# Fitting a minibinder to the strands and loop of RimI

How does a helix grip a surface where greasy side chains sit among charges and amides? It has to cover the hydrocarbon without stranding polar groups away from water. That is the problem posed by this site on ribosomal protein S18 acetylase RimI from Bacteroidota, a stretch of strands beside a proline-containing loop. Every structure and binding effect here is computed, not measured.

Target sequence: MKIRAYQSTDQAAVMELLRLNTPTYFAPEESQDLRYYLDNEREYYFVVEENGTVVGCGGFNCADCPPDTAKISWDIFHPDSQGKGLGTALLKYRLEQLQAMGICNVVVRTSQLVYCFYEKLGFKLVYQQPNYWAEGFDLYQMLLILEQTPFDTH

Starting binder, 69 residues: QFEKIFKKYLSEEEIKEIHAKYKKKRGLNLNEVLFVLAMKFYDLKKEGLSDEEIKEEFKEYKKLVMSLQ

Backbone model:
């Protein structure tokens, strides 16, 4: 398993990951949102490879967030790769980078279908809104506070 | 903190009312409530809303929060 930076040549593979998770975890209309994100809003985005095949993706964004805050963005994994810990590995990879950047607040906007994954990793539900993404797909906004450790002081 | 982000859109009294409701319904402390408000503010700024439009959105948001069951 290898984590690497997303490149524009990965877009088709990432859109296929979304298709494979639709409608189970994402609404059909979200494909336009992901395409727009990859083309126009991407900041730090990564793919997970197994044997040269993209089987997962996810990133983070800081630009439109409160100070010292980052948003976890567009975590999508191949259904056949579930239960292998790839989501946990990618999230921890990003949390380490965010901590090194001095980010204190990590937010994820997910759904009632997926939130338990983030909850097990220490995120706390702080806001929810029914049918936010689409009918039957609620917003679960979750917050993780990163502890500032003394390793950054030398 | 997020201390001055909302000052022109919500009074300190309004923030206290929102906090009291979220504490009762969701168990949120003040910093968590302020974070939720900050996220809403940054969403509205990204949408390109004017200061007047943001003020109106926060009035509607307060009504929504105070109606939570």
């Amino acid at each position: 398993m290898k984590i690497r930076a997303y490149q524009s040549t990965d877009q088709a593979a990432v859109m296929e990951l979304l298709r494979l998770n639709t409608p189970t975890y994402f609404a059909p209309e979200e494909s336009q949102d992901l395409r727009y994100y990859l083309d126009n809003e991407r900041e730090y985005y990564f793919v997970v490879e197994e044997n040269g095949t993209v089987v997962g993706c996810g990133g983070f964004n800081c630009a439109d967030c409160p100070p010292d805050t980052a948003k976890i963005s567009w975590d999508i994994f191949h259904p056949d790769s579930q239960g292998k810990g790839l989501g946990t590995a990618l999230l921890k990879y990003r949390l380490e980078q965010l901590q090194a950047m001095g980010i204190c607040n990590v937010v994820v906007r997910t759904s009632q279908l997926v939130y338990c994954f983030y909850e097990k990793l220490g995120f706390k539900l702080v806001y929810q809104q029914p049918n936010y993404w689409a009918e039957g797909f609620d917003l679960y906004q979750m917050l993780l506070i990163l502890e500032q450790t003394p390793f950054d002081t030398h | 903190q997020f201390e001055k982000i909302f000052k022109k859109y919500l009074s300190e009294e309004e923030i206290k009312e929102i906090h009291a409701k979220y504490k009762k319904k969701r168990g949120l402390n003040l910093n968590e409530v302020l974070f939720v408000l900050a996220m809403k503010f940054y969403d509205l700024k990204k949408e390109g809303l004017s200061d007047e439009e943001i003020k109106e959105e926060f009035k509607e948001y307060k009504k929504l929060v105070m109606s939570l069951q």

Each step edits the baseline, the best design so far. Edited residues always belong to the binder, and the partners they touch belong to the target.

## 1. Phe2Tyr/Phe35Tyr

Phe2, in helix 1, rests on the target's Pro66, while Phe35, in helix 3, sits against Thr69, Asn105, Val107 and Leu143. With both edits, the predicted complex is far less stable. No reliable pose emerges. Burying a new hydroxyl may be costly, though either ring could be responsible.

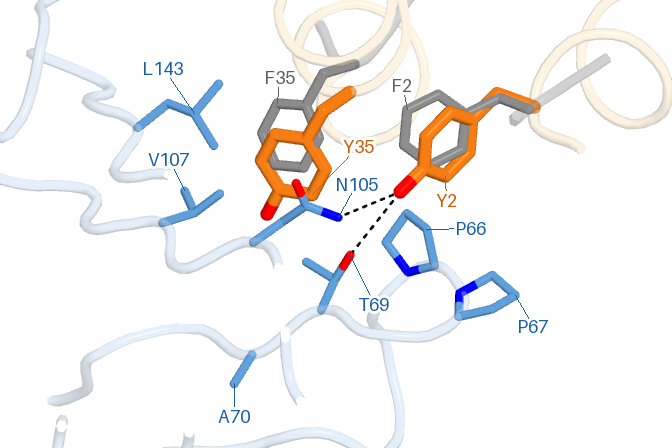
Phe2Tyr/Phe35Tyr near Pro66, Thr69, Asn105, Val107 and Leu143, with old side chains gray, new ones orange and target residues blue. The close-ups each come from a single predicted structure, whose polar contacts are dashed; the discussion ignores those that don't recur across predictions.

## 2. Asn29Thr/Tyr42Trp

Loop residue Asn29 has no lasting partner, and Tyr42, in helix 3, covers the target loop from Asp64 to Pro67. The modelled interaction suffers badly. Trp42 hydrogen-bonds to the Cys65 backbone but leaves Asp64, and Thr29 finds no partner. These contacts hardly explain so large a drop.

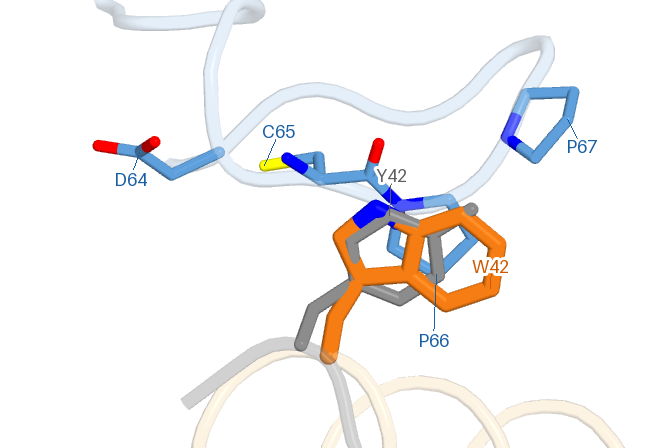
Tyr42Trp beside Asp64, Cys65, Pro66 and Pro67.

## 3. Val36Thr/Tyr61Phe

Val36, in helix 3, touches Val126 and Tyr127, and Tyr61 meets Tyr127 from helix 4. The edits make predicted binding weaker. Phe61 keeps its partner, but Thr36 loses Tyr127, perhaps because a hydroxyl poorly replaces a methyl here. New hydrogen bonds from the binder's Tyr22 and Arg26 do not compensate.

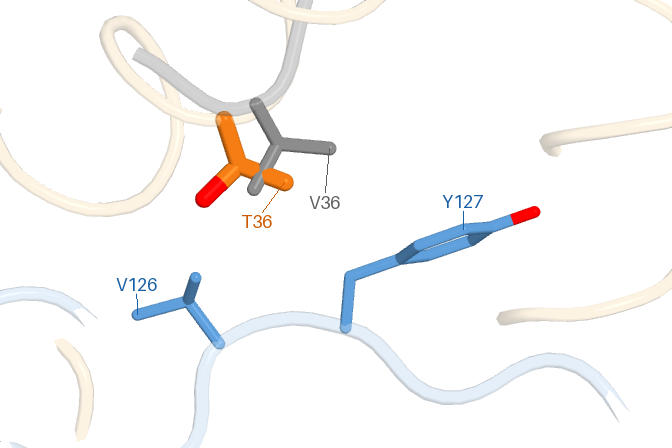
Val36Thr beside Val126 and Tyr127.

## 4. Leu28Ala/Glu32Leu

Leu28 leans on Val126 from a loop, and Glu32, in helix 3, forms a salt bridge with Lys124. This variant likely ranks far below the baseline. Its placement is uncertain, plausibly because hydrophobic cover and a charge pair vanish together.

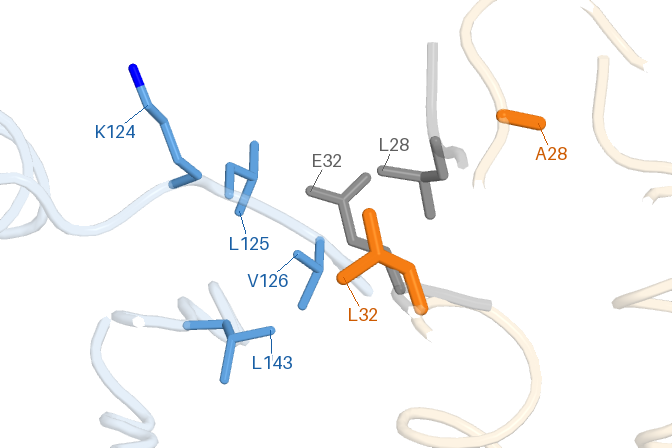
Leu28Ala/Glu32Leu near Lys124, Leu125, Val126 and Leu143.

## 5. Phe35Tyr/Tyr61Glu

Phe35 occupies the patch around Val107 and Leu143, and Tyr61 lies against Tyr127. My read is a probable large loss in affinity. The binder finds no convincing position. Suspicion falls on Tyr35 again, but trading ring contact for a charge at 61 could also hurt.

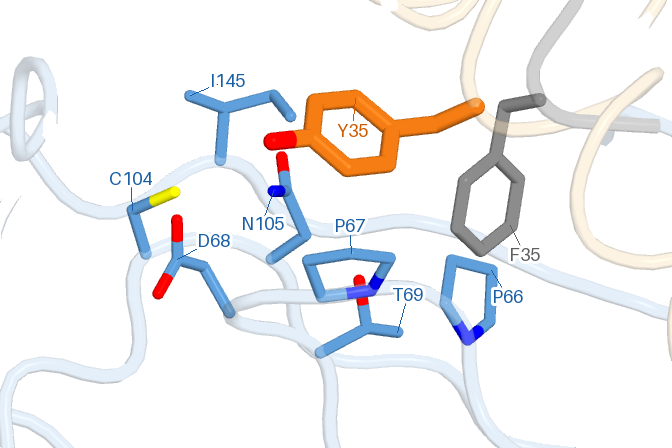
Phe35Tyr near Pro66, Thr69, Asn105 and Ile145.

## 6. Ala38Ile/Tyr42Gln

Ala38, in helix 3, touches Pro66, one of the loop residues under Tyr42. At first pass, the pair seems to hurt predicted binding severely. There is no trustworthy pose to inspect. Isoleucine may crowd the proline, while glutamine offers it no aromatic face.

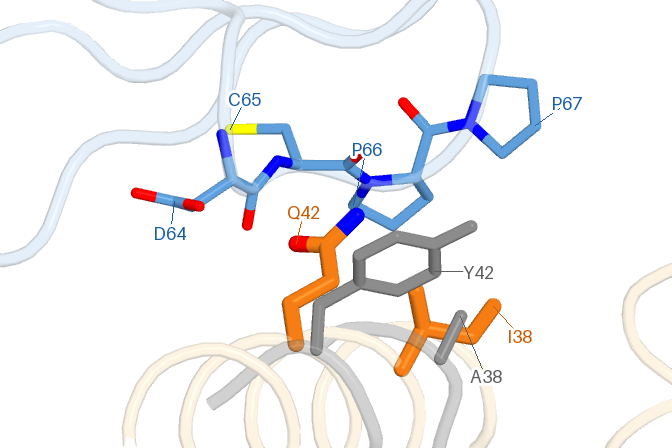
Ala38Ile/Tyr42Gln laid onto the earlier design's pose, beside Asp64 through Pro67.

## 7. Ile5Asp/Tyr42Trp

Ile5, in helix 1, grazes Pro67, and Tyr42 spans Asp64 through Pro67. Given these edits, the complex is expected to be much less stable. Asp5 has no regular partner, Trp42 reaches only Cys65 and Pro66, and both Phe2 and Ala38 leave Pro66. A charge at 5 may disturb how the binder sits on this loop.

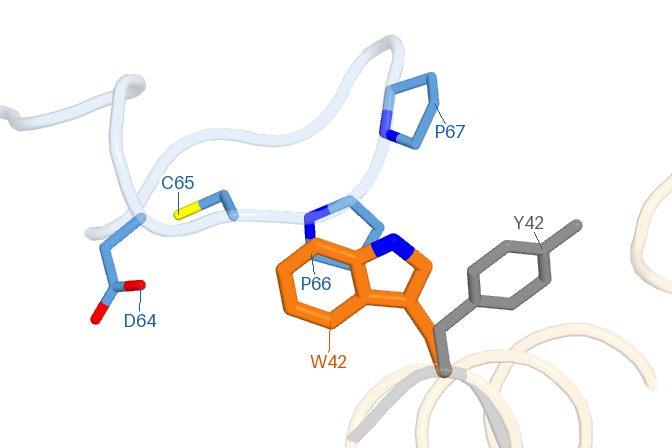
Ile5Asp/Tyr42Trp at position 42, with the old binder laid onto the new pose beside Asp64 through Pro67.

## 8. Asn31Tyr/Tyr42Trp

Asn31, in helix 3, makes no persistent target contact, whereas Tyr42 touches four consecutive loop residues. The predicted interaction benefits, and both edits enter the baseline.

Tyr31 lies against Asn105 and Ile145 and hydrogen-bonds to Asn105, so ring and hydroxyl both suit this mixed surface. Trp42 keeps all four loop contacts and adds a hydrogen bond to the Cys65 backbone. Since tryptophan accompanied two earlier losses, Tyr31 is the tempting explanation, but neither edit is tested alone.

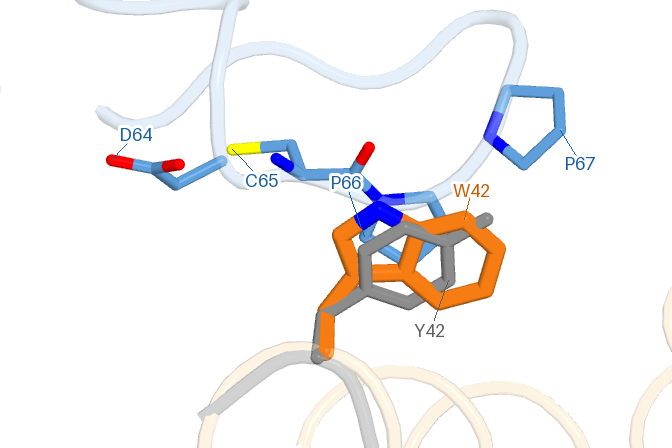
Tyr42Trp against Asp64, Cys65, Pro66 and Pro67.

## 9. Glu12Asp/Tyr61Phe

Glu12, in helix 2, has no steady partner, and Tyr61 touches Tyr127. The edits make computed binding stronger, and both are carried forward. Asp12 remains unpartnered and Phe61 still meets Tyr127, so the contacts leave the gain unexplained. The hydroxyl at 61 looks dispensable, which points toward Thr36 as the trouble in step 3.

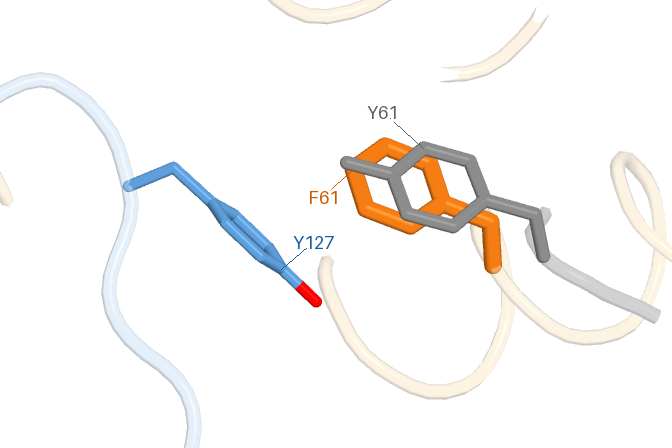
Tyr61Phe beside Tyr127.

## 10. Tyr31Pro/Trp42Tyr

Tyr31 engages Asn105 and Ile145, while Trp42 covers the loop and bonds to its backbone. The variant likely ranks below the baseline. Pro31 loses both partners, and Tyr42 retains the loop contacts without the hydrogen bond. The features gained in step 8 are gone, and proline may also strain the helix.

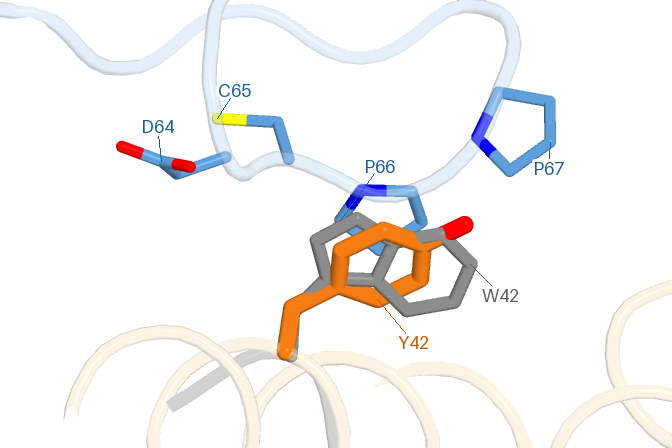
Trp42Tyr beside Asp64 through Pro67.

## 11. Leu30Glu/Val36Thr

Leu30, in helix 3, has no consistent target contact, and Val36 bridges Val126 and Tyr127. I read this prediction as a large loss in affinity. Thr36 again misses Tyr127, and the salt bridge from the binder's Lys46 to Glu41 disappears. Glu30 gains no partner and might unsettle the binder's own fold.

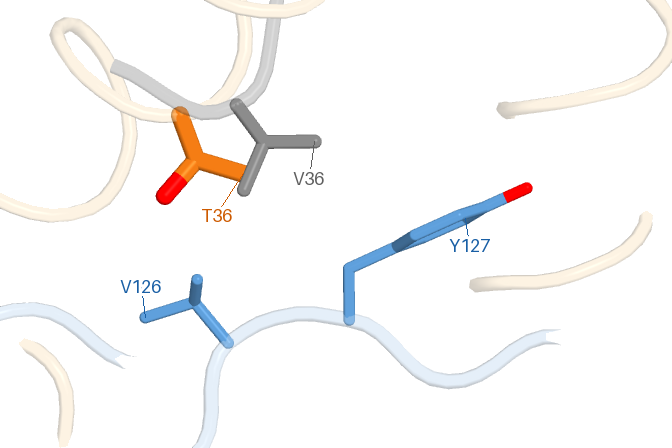
Val36Thr next to Val126 and Tyr127.

## 12. Phe35Leu/Val36Ile

Phe35 reaches Thr69, Asn105, Val107 and Leu143, with Val36 next door on Val126 and Tyr127. In the model, these edits seem to hurt binding greatly. Leu35 drops Thr69 and Val107, and Ile36 drops Tyr127. Both remain hydrophobic, so shape appears to matter as well as greasiness.

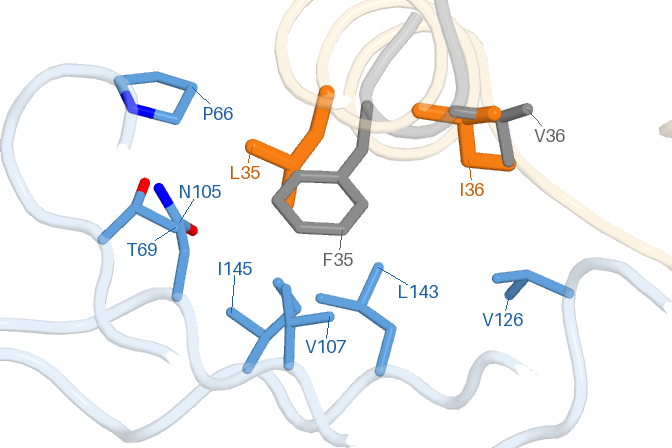
Phe35Leu/Val36Ile near Thr69, Asn105, Val107, Val126 and Leu143.

## 13. Arg26Tyr/Ala38Lys

Arg26, in helix 2, only brushes Gln128, and Ala38 sits against Pro66. With these changes, the predicted complex is far less stable.

Tyr26 gains Leu125, Val126 and a hydrogen bond to Gln128, while Lys38 keeps Pro66 and pairs with Asp68. Yet Val36 leaves Tyr127, Met39 leaves Val107, and Lys46 loses Glu41. The larger side chains may win their contacts by displacing helix 3.

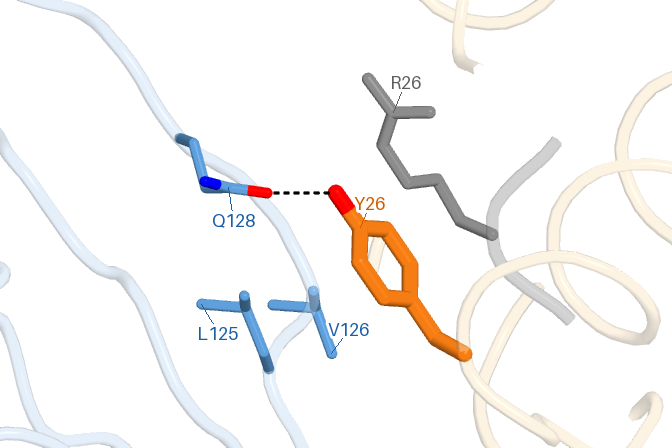
Arg26Tyr beside Leu125, Val126 and Gln128.

## 14. Phe35Met/Leu64Tyr

Phe35 covers its patch around Val107, and the binder's Leu64, in helix 4, skims Tyr127. The computed interaction suffers. Met35 picks up Pro66 but loses Val107. Tyr64 meets Tyr127 and hydrogen-bonds to the Gln128 backbone, while Val36 loses Tyr127. Flexible methionine may be an incomplete substitute for a flat ring.

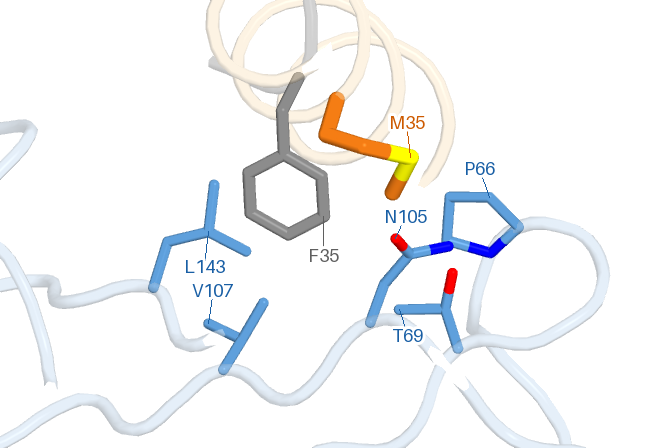
Phe35Met among Pro66, Thr69, Asn105, Val107 and Leu143.

## 15. Gly27Tyr/Leu28Phe

Loop residue Gly27 hydrogen-bonds to Lys124 through its backbone, and Leu28 touches Val126. The pair makes predicted binding much weaker. Both contacts survive, and Tyr27 even adds packing against Lys124, so the interface offers no clear cause. The loop may need a backbone shape that glycine adopts easily.

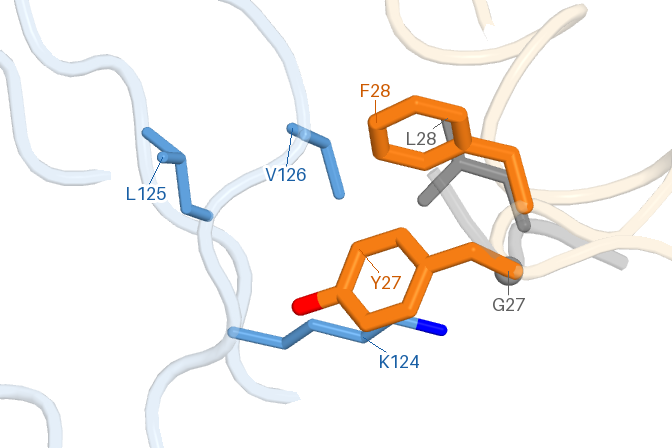
Gly27Tyr/Leu28Phe beside Lys124, Leu125 and Val126.

## 16. Phe35Tyr/Met39Val

Phe35 shares Val107 with Met39, which lies one helical turn along and also reaches Pro66 and Gln141. This variant likely ranks far below the baseline. The model cannot place it with confidence. Besides the recurring hydroxyl at 35, valine has a shorter reach than methionine and is less comfortable in a helix.

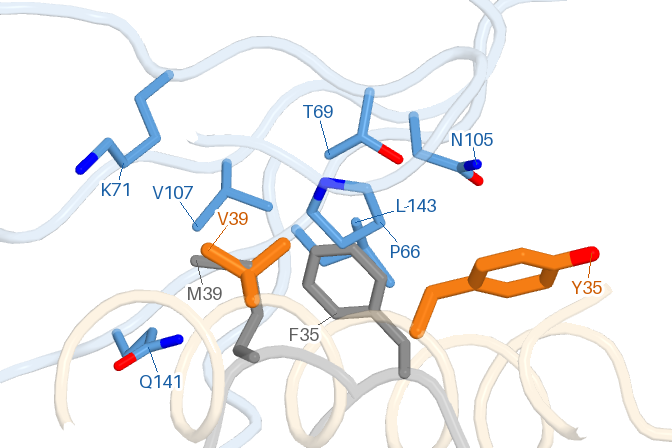
Phe35Tyr/Met39Val near Pro66, Thr69, Val107, Gln141 and Leu143.

## 17. Phe35Tyr/Ala38Leu

Phe35 contacts Thr69, Asn105, Val107 and Leu143, and Ala38 abuts Pro66. My read is a probable steep loss in affinity. Leu38 keeps Pro66, but Tyr35 loses Thr69 and Val107, and Tyr31 no longer packs against Asn105. Added bulk at either edited position could keep the helix from seating properly.

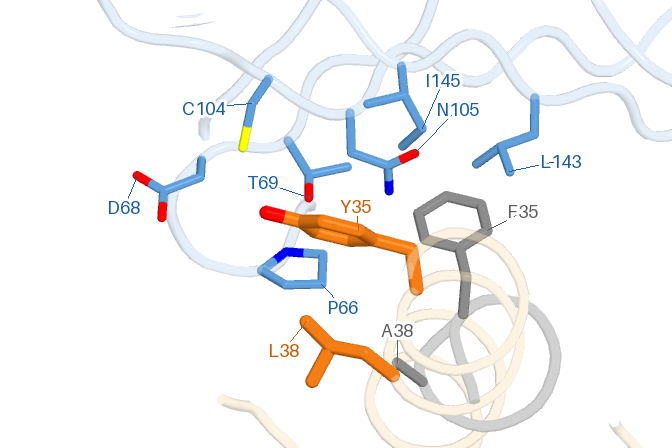
Phe35Tyr/Ala38Leu near Pro66, Thr69, Asn105, Leu143 and Ile145.

## 18. Leu28Ile/Trp42Thr

Leu28 rests on Val126, and Trp42 stretches from Asp64 to Pro67. On a quick look, the edits seem to hurt predicted binding. Ile28 keeps Val126, but Thr42 loses Pro67 and the Cys65 hydrogen bond. Although the binder's Ile5 now meets both prolines, it probably cannot replace the missing ring.

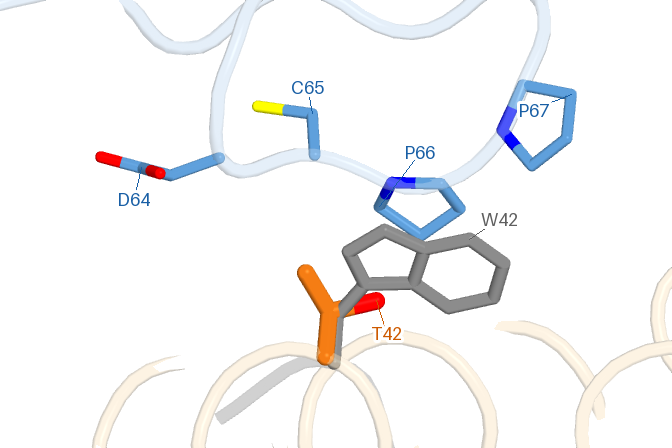
Trp42Thr beside Asp64, Cys65, Pro66 and Pro67.

## What this target wants

The best design is the baseline from step 9, carrying Glu12Asp/Asn31Tyr/Tyr42Trp/Tyr61Phe. It is predicted to bind far better than the start, with a confidently modelled interface.

Final sequence: QFEKIFKKYLSDEEIKEIHAKYKKKRGLNLYEVLFVLAMKFWDLKKEGLSDEEIKEEFKEFKKLVMSLQ

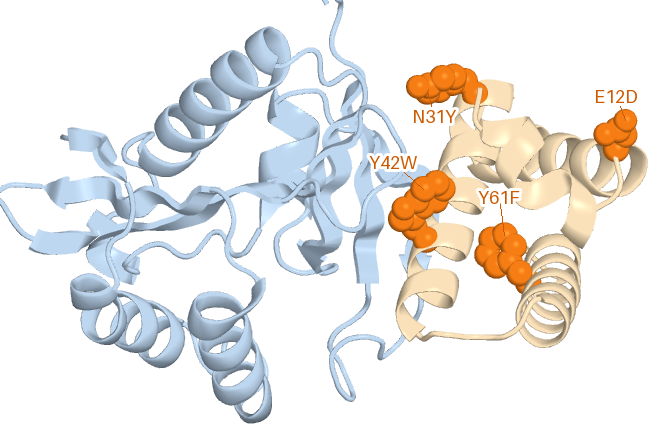
The final complex, with the target pale blue, the binder pale orange and the side chains that differ from the start as orange spheres.

The predictions favor an interface carried by helix 3, with three aromatic side chains. Tyr31 supplies a ring and a hydrogen bond at Asn105, Phe35 covers the patch around Val107 and Leu143, and Trp42 lies along the proline loop. Between them, the favored residues are a compact Val36 against Val126 and Tyr127, a small Ala38 at Pro66 and a long Met39 reaching Val107.

Around this center, the best model keeps salt bridges from binder to target: Glu32 to Lys124, Asp43 to Arg109, and Lys46 to Glu41 and Asp64. Gly27 and Leu28 hold the strand at Lys124 and Val126, while Phe2 and Phe61 add rings against Pro66 and Tyr127.

Because edits came in pairs, individual blame remains an inference. Still, the predictions argue against replacing Phe35, especially with tyrosine, and against changing Val36, enlarging Ala38, altering the Gly27–Leu28 loop or giving up the ring at 42. Extra contacts at the margins repeatedly fail to pay off when the central ones slip.